Interviewer: The target is a DUF3783 domain-containing protein from Spirochaetales: MNNPVIVMHGFTHEQMISIMRAAKAAAKEAGVDPLSIAFSSSTPTNMEWKLKDLIAEVREEHEYMKKNPPNGGRVV

The starting binder is a nanobody, numbered sequentially along its chain: QVQLQESGGGLVQAGGSLRLSCAASGYGSGIRAMGWYRQAPGKEREFVAAILRSGSTNYADSVKGRFTISRDNAKNTVYLQMNSLKPEDTAVYYCAAIVSLLGGRDYWGQGTQVTVSS

Predicted structure:
Amino acid sequence: MNNPVIVMHGFTHEQMISIMRAAKAAAKEAGVDPLSIAFSSSTPTNMEWKLKDLIAEVREEHEYMKKNPPNGGRVV
Amino acid sequence: QVQLQESGGGLVQAGGSLRLSCAASGYGSGIRAMGWYRQAPGKEREFVAAILRSGSTNYADSVKGRFTISRDNAKNTVYLQMNSLKPEDTAVYYCAAIVSLLGGRDYWGQGTQVTVSS
């Protein structure tokens, strides 16, 4: 799976929502499916992981959430 | 909502071994990763080891080759096998869990004391 990944660090929850919305709009303009983008935020625990492991887990969560959406919407 | 319970800490001589356990409970949601951190008096909490949902493991350089993290998926439990213990391993060991990689919070256990005497 080659979904693009965006990892955010240091934003508030409201800021993350705004950034995700803008990133999806920009992706659409650039010919990228906005729904394919896997987003993540860092926490104290996952900052110590190897980057490739973080990317792989974010992609897996993205696919899981597409198939199992909470309350019929996205998690945010 | 995720509750973490550590066990297995104690006093051990240098060169000895201990196995820590961390059982997770609280919901049906999958845990994305579990791991161990430690904090010695007067120091900041530091990373020890993590096991990701994929099975990938990550270790701090200071424990690599001596500590092994593993998981029992049926029990939602992770273990930290600590071999060749040194006095500098003395700390409170905390279990941590991440339920979501987007907007999620870390969940922490209460900690278990490990004391390695020389």

Where do they meet?

Designer: The binder's CDR2 and CDR3 loops lie against the target's W49 and an acidic helix carrying D53, E57 and E61. CDR3 also reaches the target's strand at F39 to S41. All structures and outcomes here come from computer prediction, and none is confirmed by experiment.

Interviewer: Call the running best the template. What about L to W at position 52 in CDR2, with V to L at 99 in CDR3?

Designer: That candidate scores far below the start. L52 rests against the target's W49, D53 and E57, while V99 only grazes its E61. The larger residues may crowd the interface, but no reliable pose emerges to show it.

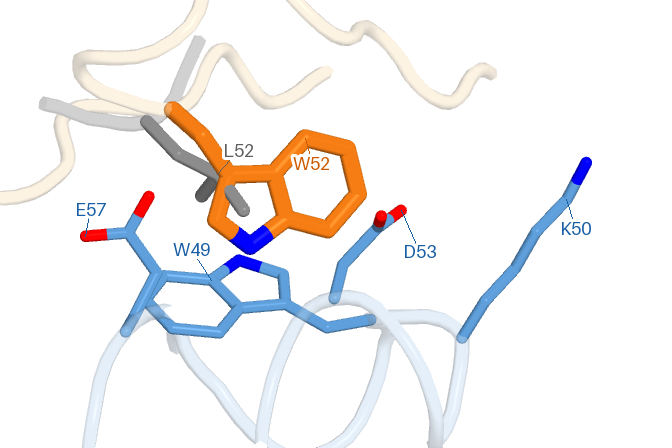
L to W at binder position 52 near the target's W49, D53 and E57, with the old side chain gray, the new one orange and target residues blue. In every panel, a dashed line is a polar contact in that particular model; the text counts only contacts that most of the models share.

Interviewer: And L to Y at 101 with G to T at 104, both in CDR3?

Designer: They are expected to hurt. L101 nestles among the target's W49, E57, V58 and E61, while G104 makes little contact. The new placement is too uncertain to explain the loss.

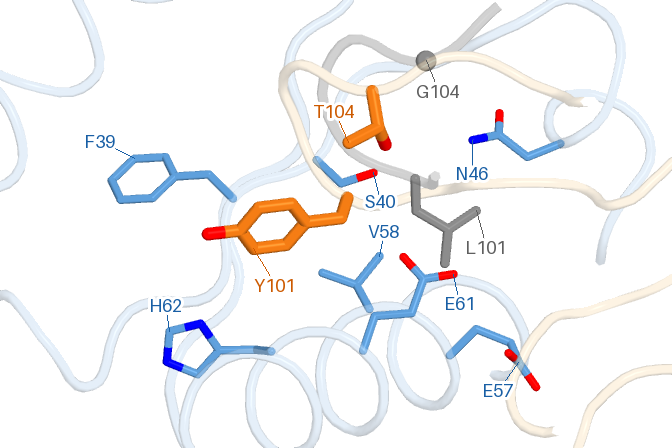
L to Y at 101 and G to T at 104, near the target's S40, V58 and E61.

Interviewer: N to Y at 58 in CDR2, with S to Q at 100 in CDR3?

Designer: This scores far above the start and becomes the template. Like asparagine, Y58 touches the target's W49 and hydrogen-bonds to D53 and the K50 backbone. S100 bonds only to the target's E61, whereas the longer Q100 bonds to N46, lies against W49, L54 and V58, and uses its backbone to bond to S40 and E61. The pose shifts, bringing CDR1's Y27 onto the target's Y64 and N68. Either mutation could contribute.

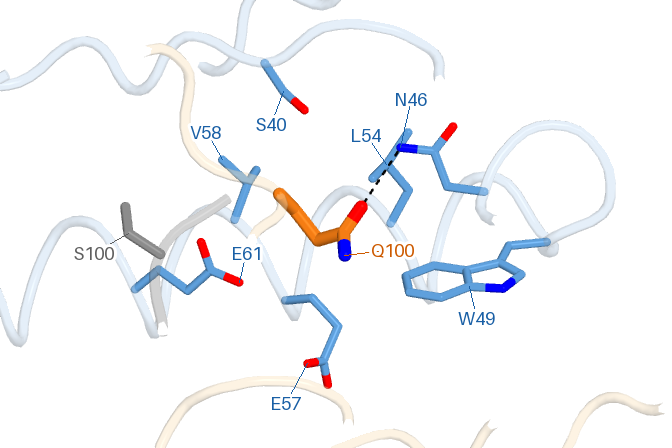
S to Q at 100 near the target's N46, W49 and V58, with the old binder laid onto the new pose.

Interviewer: What if Y goes to F at 58?

Designer: It is predicted to bind much more weakly. The ring still meets the target's W49, but the bonds to K50 and D53 vanish. Only a hydroxyl is removed, so those bonds probably matter greatly.

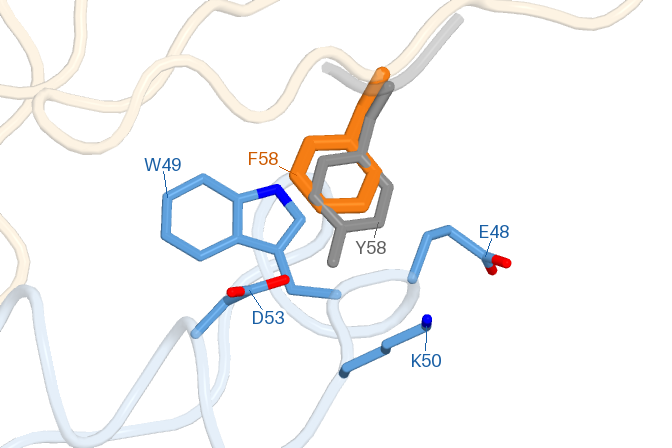
Y to F at 58, beside the target's W49, K50 and D53.

Interviewer: S to D at 54 in CDR2, plus L to I at 101?

Designer: The pair is predicted to be harmful. The binder's S54 hardly engages the target, but aspartate puts a negative charge near the target's D53, which plausibly repels it. I101 keeps most of leucine's helix contacts but loses the target's A38.

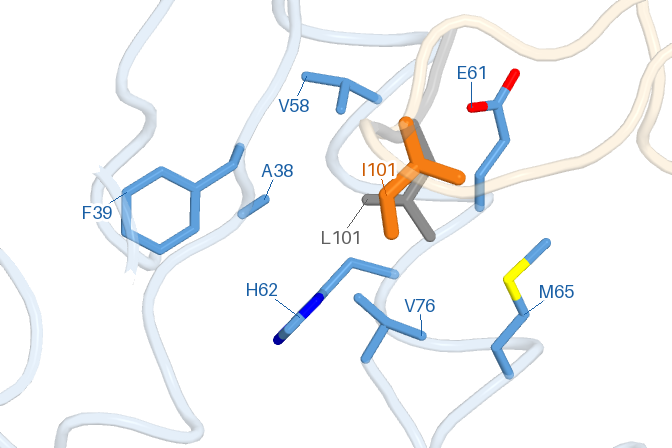
L to I at 101, near the target's A38, V58, H62 and M65.

Interviewer: I to F at 31 in CDR1, and Y to G at 58?

Designer: That is much less likely to bind, by the model. I31 leans on the target's E61 and Y64, and Y58 holds its W49, K50 and D53. Neither replacement keeps a stable contact, so two footholds go at once.

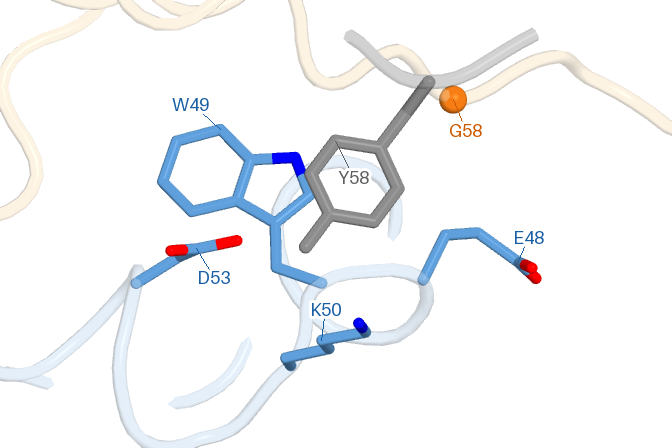
Y to G at 58, beside the target's W49, K50 and D53.

Interviewer: How about L to Y at 52 with L to I at 102 in CDR3?

Designer: It scores far below the template. I102 touches more target residues than leucine, but Y52 loses the target's D53, and the pose moves, pulling the binder's Y27 off N68 and P70. The bulkier ring may be responsible.

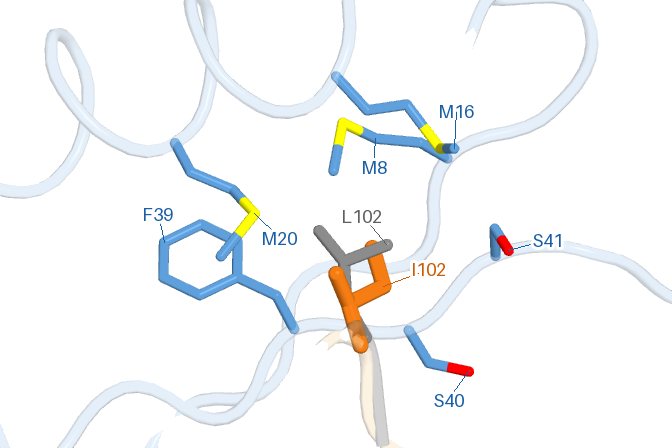
L to I at 102, near the target's M16, M20 and F39.

Interviewer: Y to G at 58, now with L to I at 101?

Designer: This is expected to hurt badly. Glycine has no side chain to replace tyrosine's packing and hydrogen bonds. I101 retains the target's E61 and H62 but gives up A38, V58 and M65.

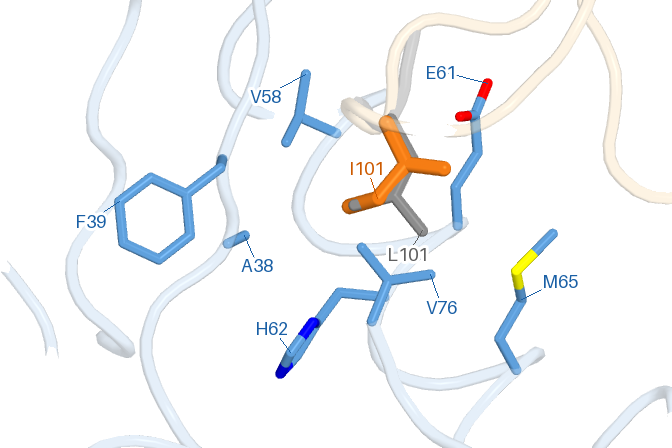
L to I at 101, near the target's V58, E61, H62 and M65.

Interviewer: S to D at 56 in CDR2, with Y to F at 58?

Designer: Predicted binding is weaker. S56 and Y58 both hydrogen-bond to the target's D53. Phenylalanine cannot, and aspartate brings a like charge close. The drop is smaller than with F58 alone, perhaps because the binder's S54 picks up a bond to D53.

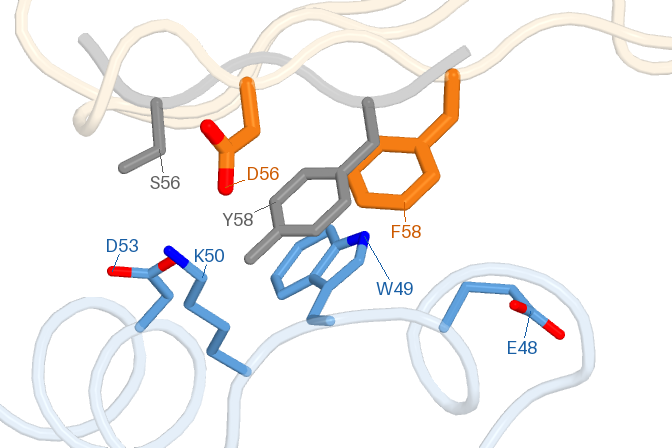
Y to F at 58 and S to D at 56, near the target's W49 and D53.

Interviewer: Y to H at 27 in CDR1, with L to I at 102?

Designer: The pair is predicted to be harmless but brings no gain, so the template stays. H27 loses the target's M65 and P70 but still touches Y64 and N68. I102 trades the target's M16 for M20, S40 and S41, keeping the backbone bond to F39.

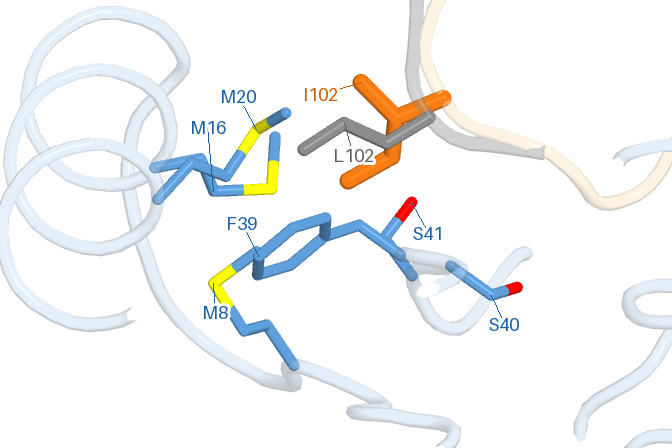
L to I at 102, beside the target's M20, F39, S40 and S41.

Interviewer: Y to L at 27, and Y to R at 58?

Designer: That scores far below the template. R58 forms a salt bridge with the target's D53 but abandons W49 and K50. The pose shifts, and L27 keeps none of tyrosine's contacts. The charge pairing apparently cannot cover those losses.

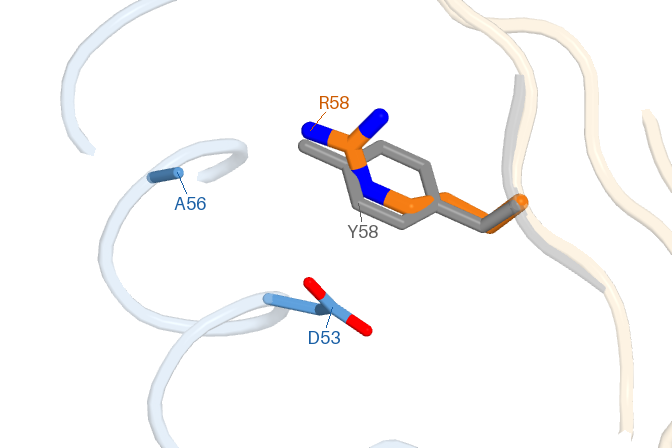
Y to R at 58 near the target's D53, with the old binder laid onto the new pose.

Interviewer: V to S at 99, alone?

Designer: It is expected to help, and becomes the template. Valine only brushes the target's E61, while serine hydrogen-bonds to it. A small hydroxyl donor likely suits that carboxylate better than a hydrocarbon does.

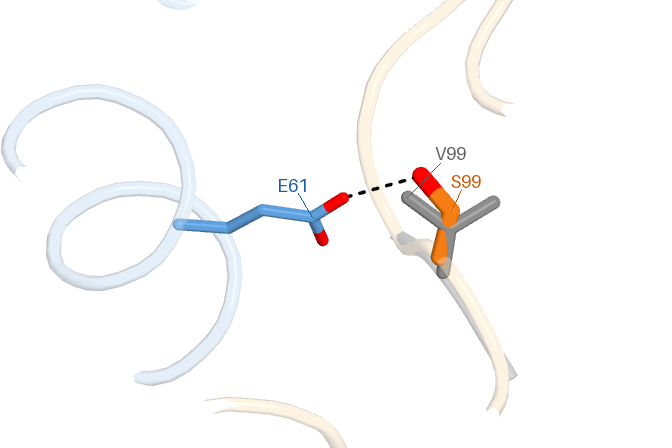
V to S at 99, beside the target's E61.

Interviewer: G to T at 28 with A to G at 33, both in CDR1?

Designer: Together they are predicted to be very harmful. T28 loses glycine's backbone bond to the target's Y64, and G33 lacks the methyl that rests on W49. In the shifted pose, the binder's R32 gains salt bridges to E57 and E60, but its Y27 leaves Y64 and N68.

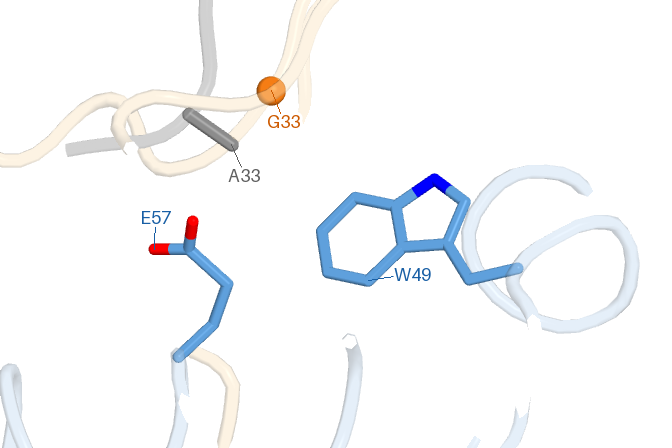
A to G at 33, near the target's W49 and E57.

Interviewer: R to S at 53 in CDR2, with I to L at 98 in CDR3?

Designer: This is predicted to bind more tightly, and both carry forward into the template. The binder's S53 gives up arginine's salt bridge to the target's E60 but adds a side-chain bond to E57. The binder's A33 also gains contact with E57, suggesting a closer fit. Position 98 is marginal to the interface either way, though its effect is not isolated.

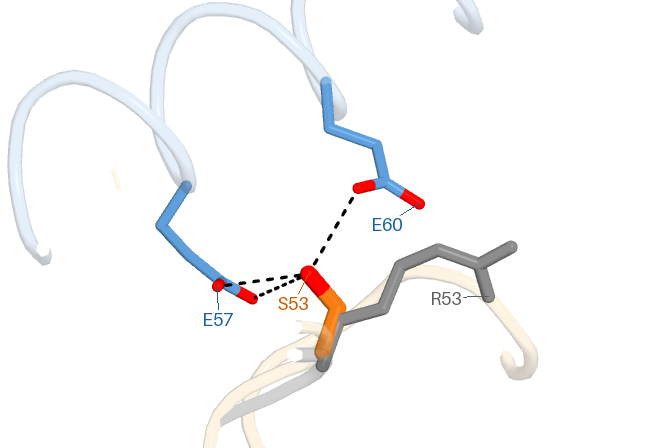
R to S at 53, near the target's E57 and E60.

Interviewer: G to S at 28, plus L to P at 101?

Designer: That is far less likely to bind, by the model. S28 loses the bond to the target's Y64, and neighboring Y27 slips off M65 and N68. P101 swaps the target's H62 for V58 and M65, and its rigid ring may strain CDR3.

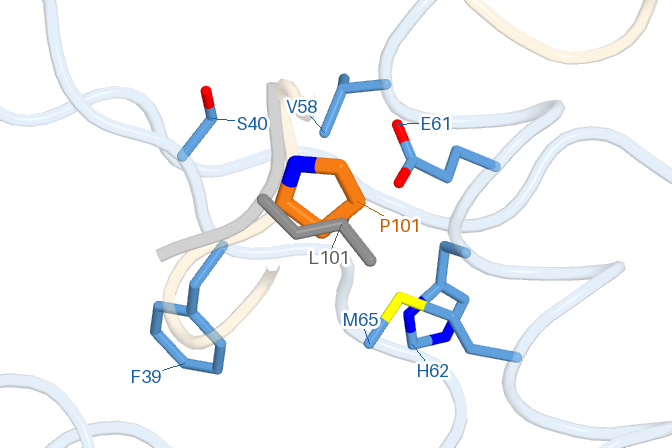
L to P at 101, near the target's V58, E61, H62 and M65.

Interviewer: G to T at 28, with Q to S at 100?

Designer: It scores below the template. S100 keeps its backbone bonds but no longer reaches the target's N46, W49 or L54. T28 again loses the target's Y64, hinting that this loop needs glycine's flexibility.

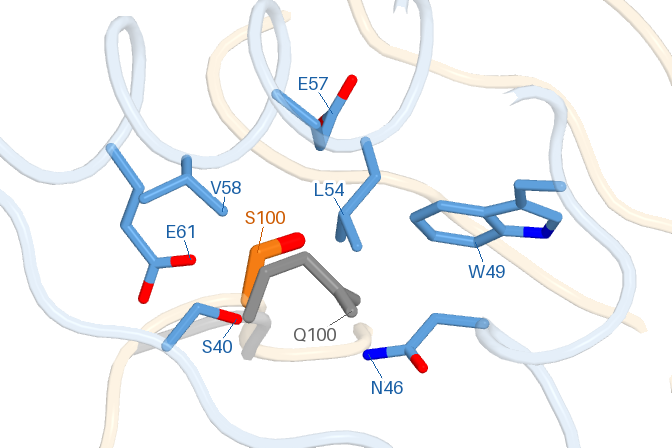
Q to S at 100, near the target's N46, W49 and L54.

Interviewer: And L to T at 102?

Designer: It scores about level, so the template is unchanged. Threonine keeps the target's M16, M20 and F39, adds M8, and hydrogen-bonds to S40 and S41. Those bonds may merely offset the cost of burying a polar group.

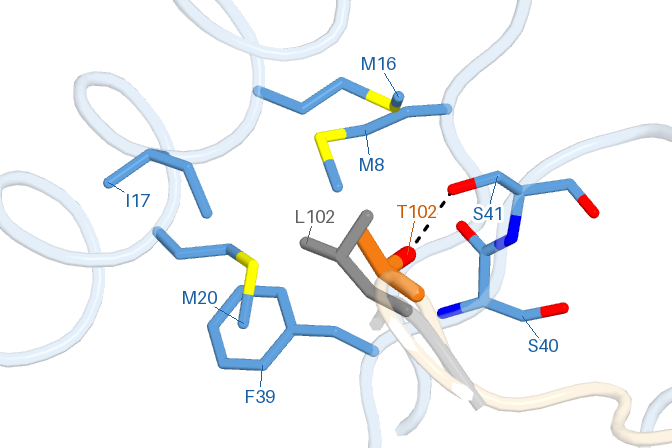
L to T at 102, among the target's M16, M20, F39 and S41.

Interviewer: Which design is best overall?

Designer: The one with S53, Y58, L98, S99 and Q100, which scores far above the start and has a confidently predicted interface: QVQLQESGGGLVQAGGSLRLSCAASGYGSGIRAMGWYRQAPGKEREFVAAILSSGSTYYADSVKGRFTISRDNAKNTVYLQMNSLKPEDTAVYYCAALSQLLGGRDYWGQGTQVTVSS

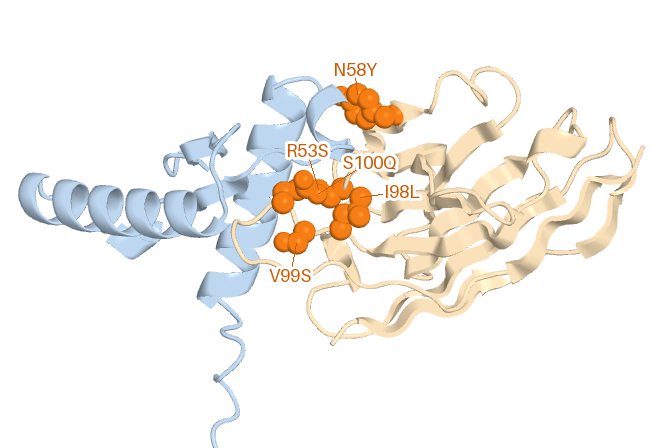
The final complex, with the target pale blue, the binder pale orange and side chains that differ from the start as orange spheres.

Interviewer: What does this target want from a binder?

Designer: The predictions favor neutral hydrogen-bond donors along its acidic helix: binder S56 and Y58 for D53, S53 for E57, and S99 for E61. The clearest evidence is for tyrosine at 58, whose ring meets the target's W49 while its hydroxyl makes bonds. They also favor a long polar Q100 reaching the target's N46, and compact hydrophobic A33, L52 and L101 against W49 and the helix. Binder Y27, G28 and I31 hold the region around the target's Y64. Histidine at 27 appears tolerable, and position 102 accepts leucine, isoleucine or threonine, each keeping the backbone bond to the target's F39.

The predictions argue against losing the hydroxyl at 58. Less certainly, because these mutations come in pairs, they disfavor aspartate near the target's D53, large rings at binder position 52, and replacing G28 or L101.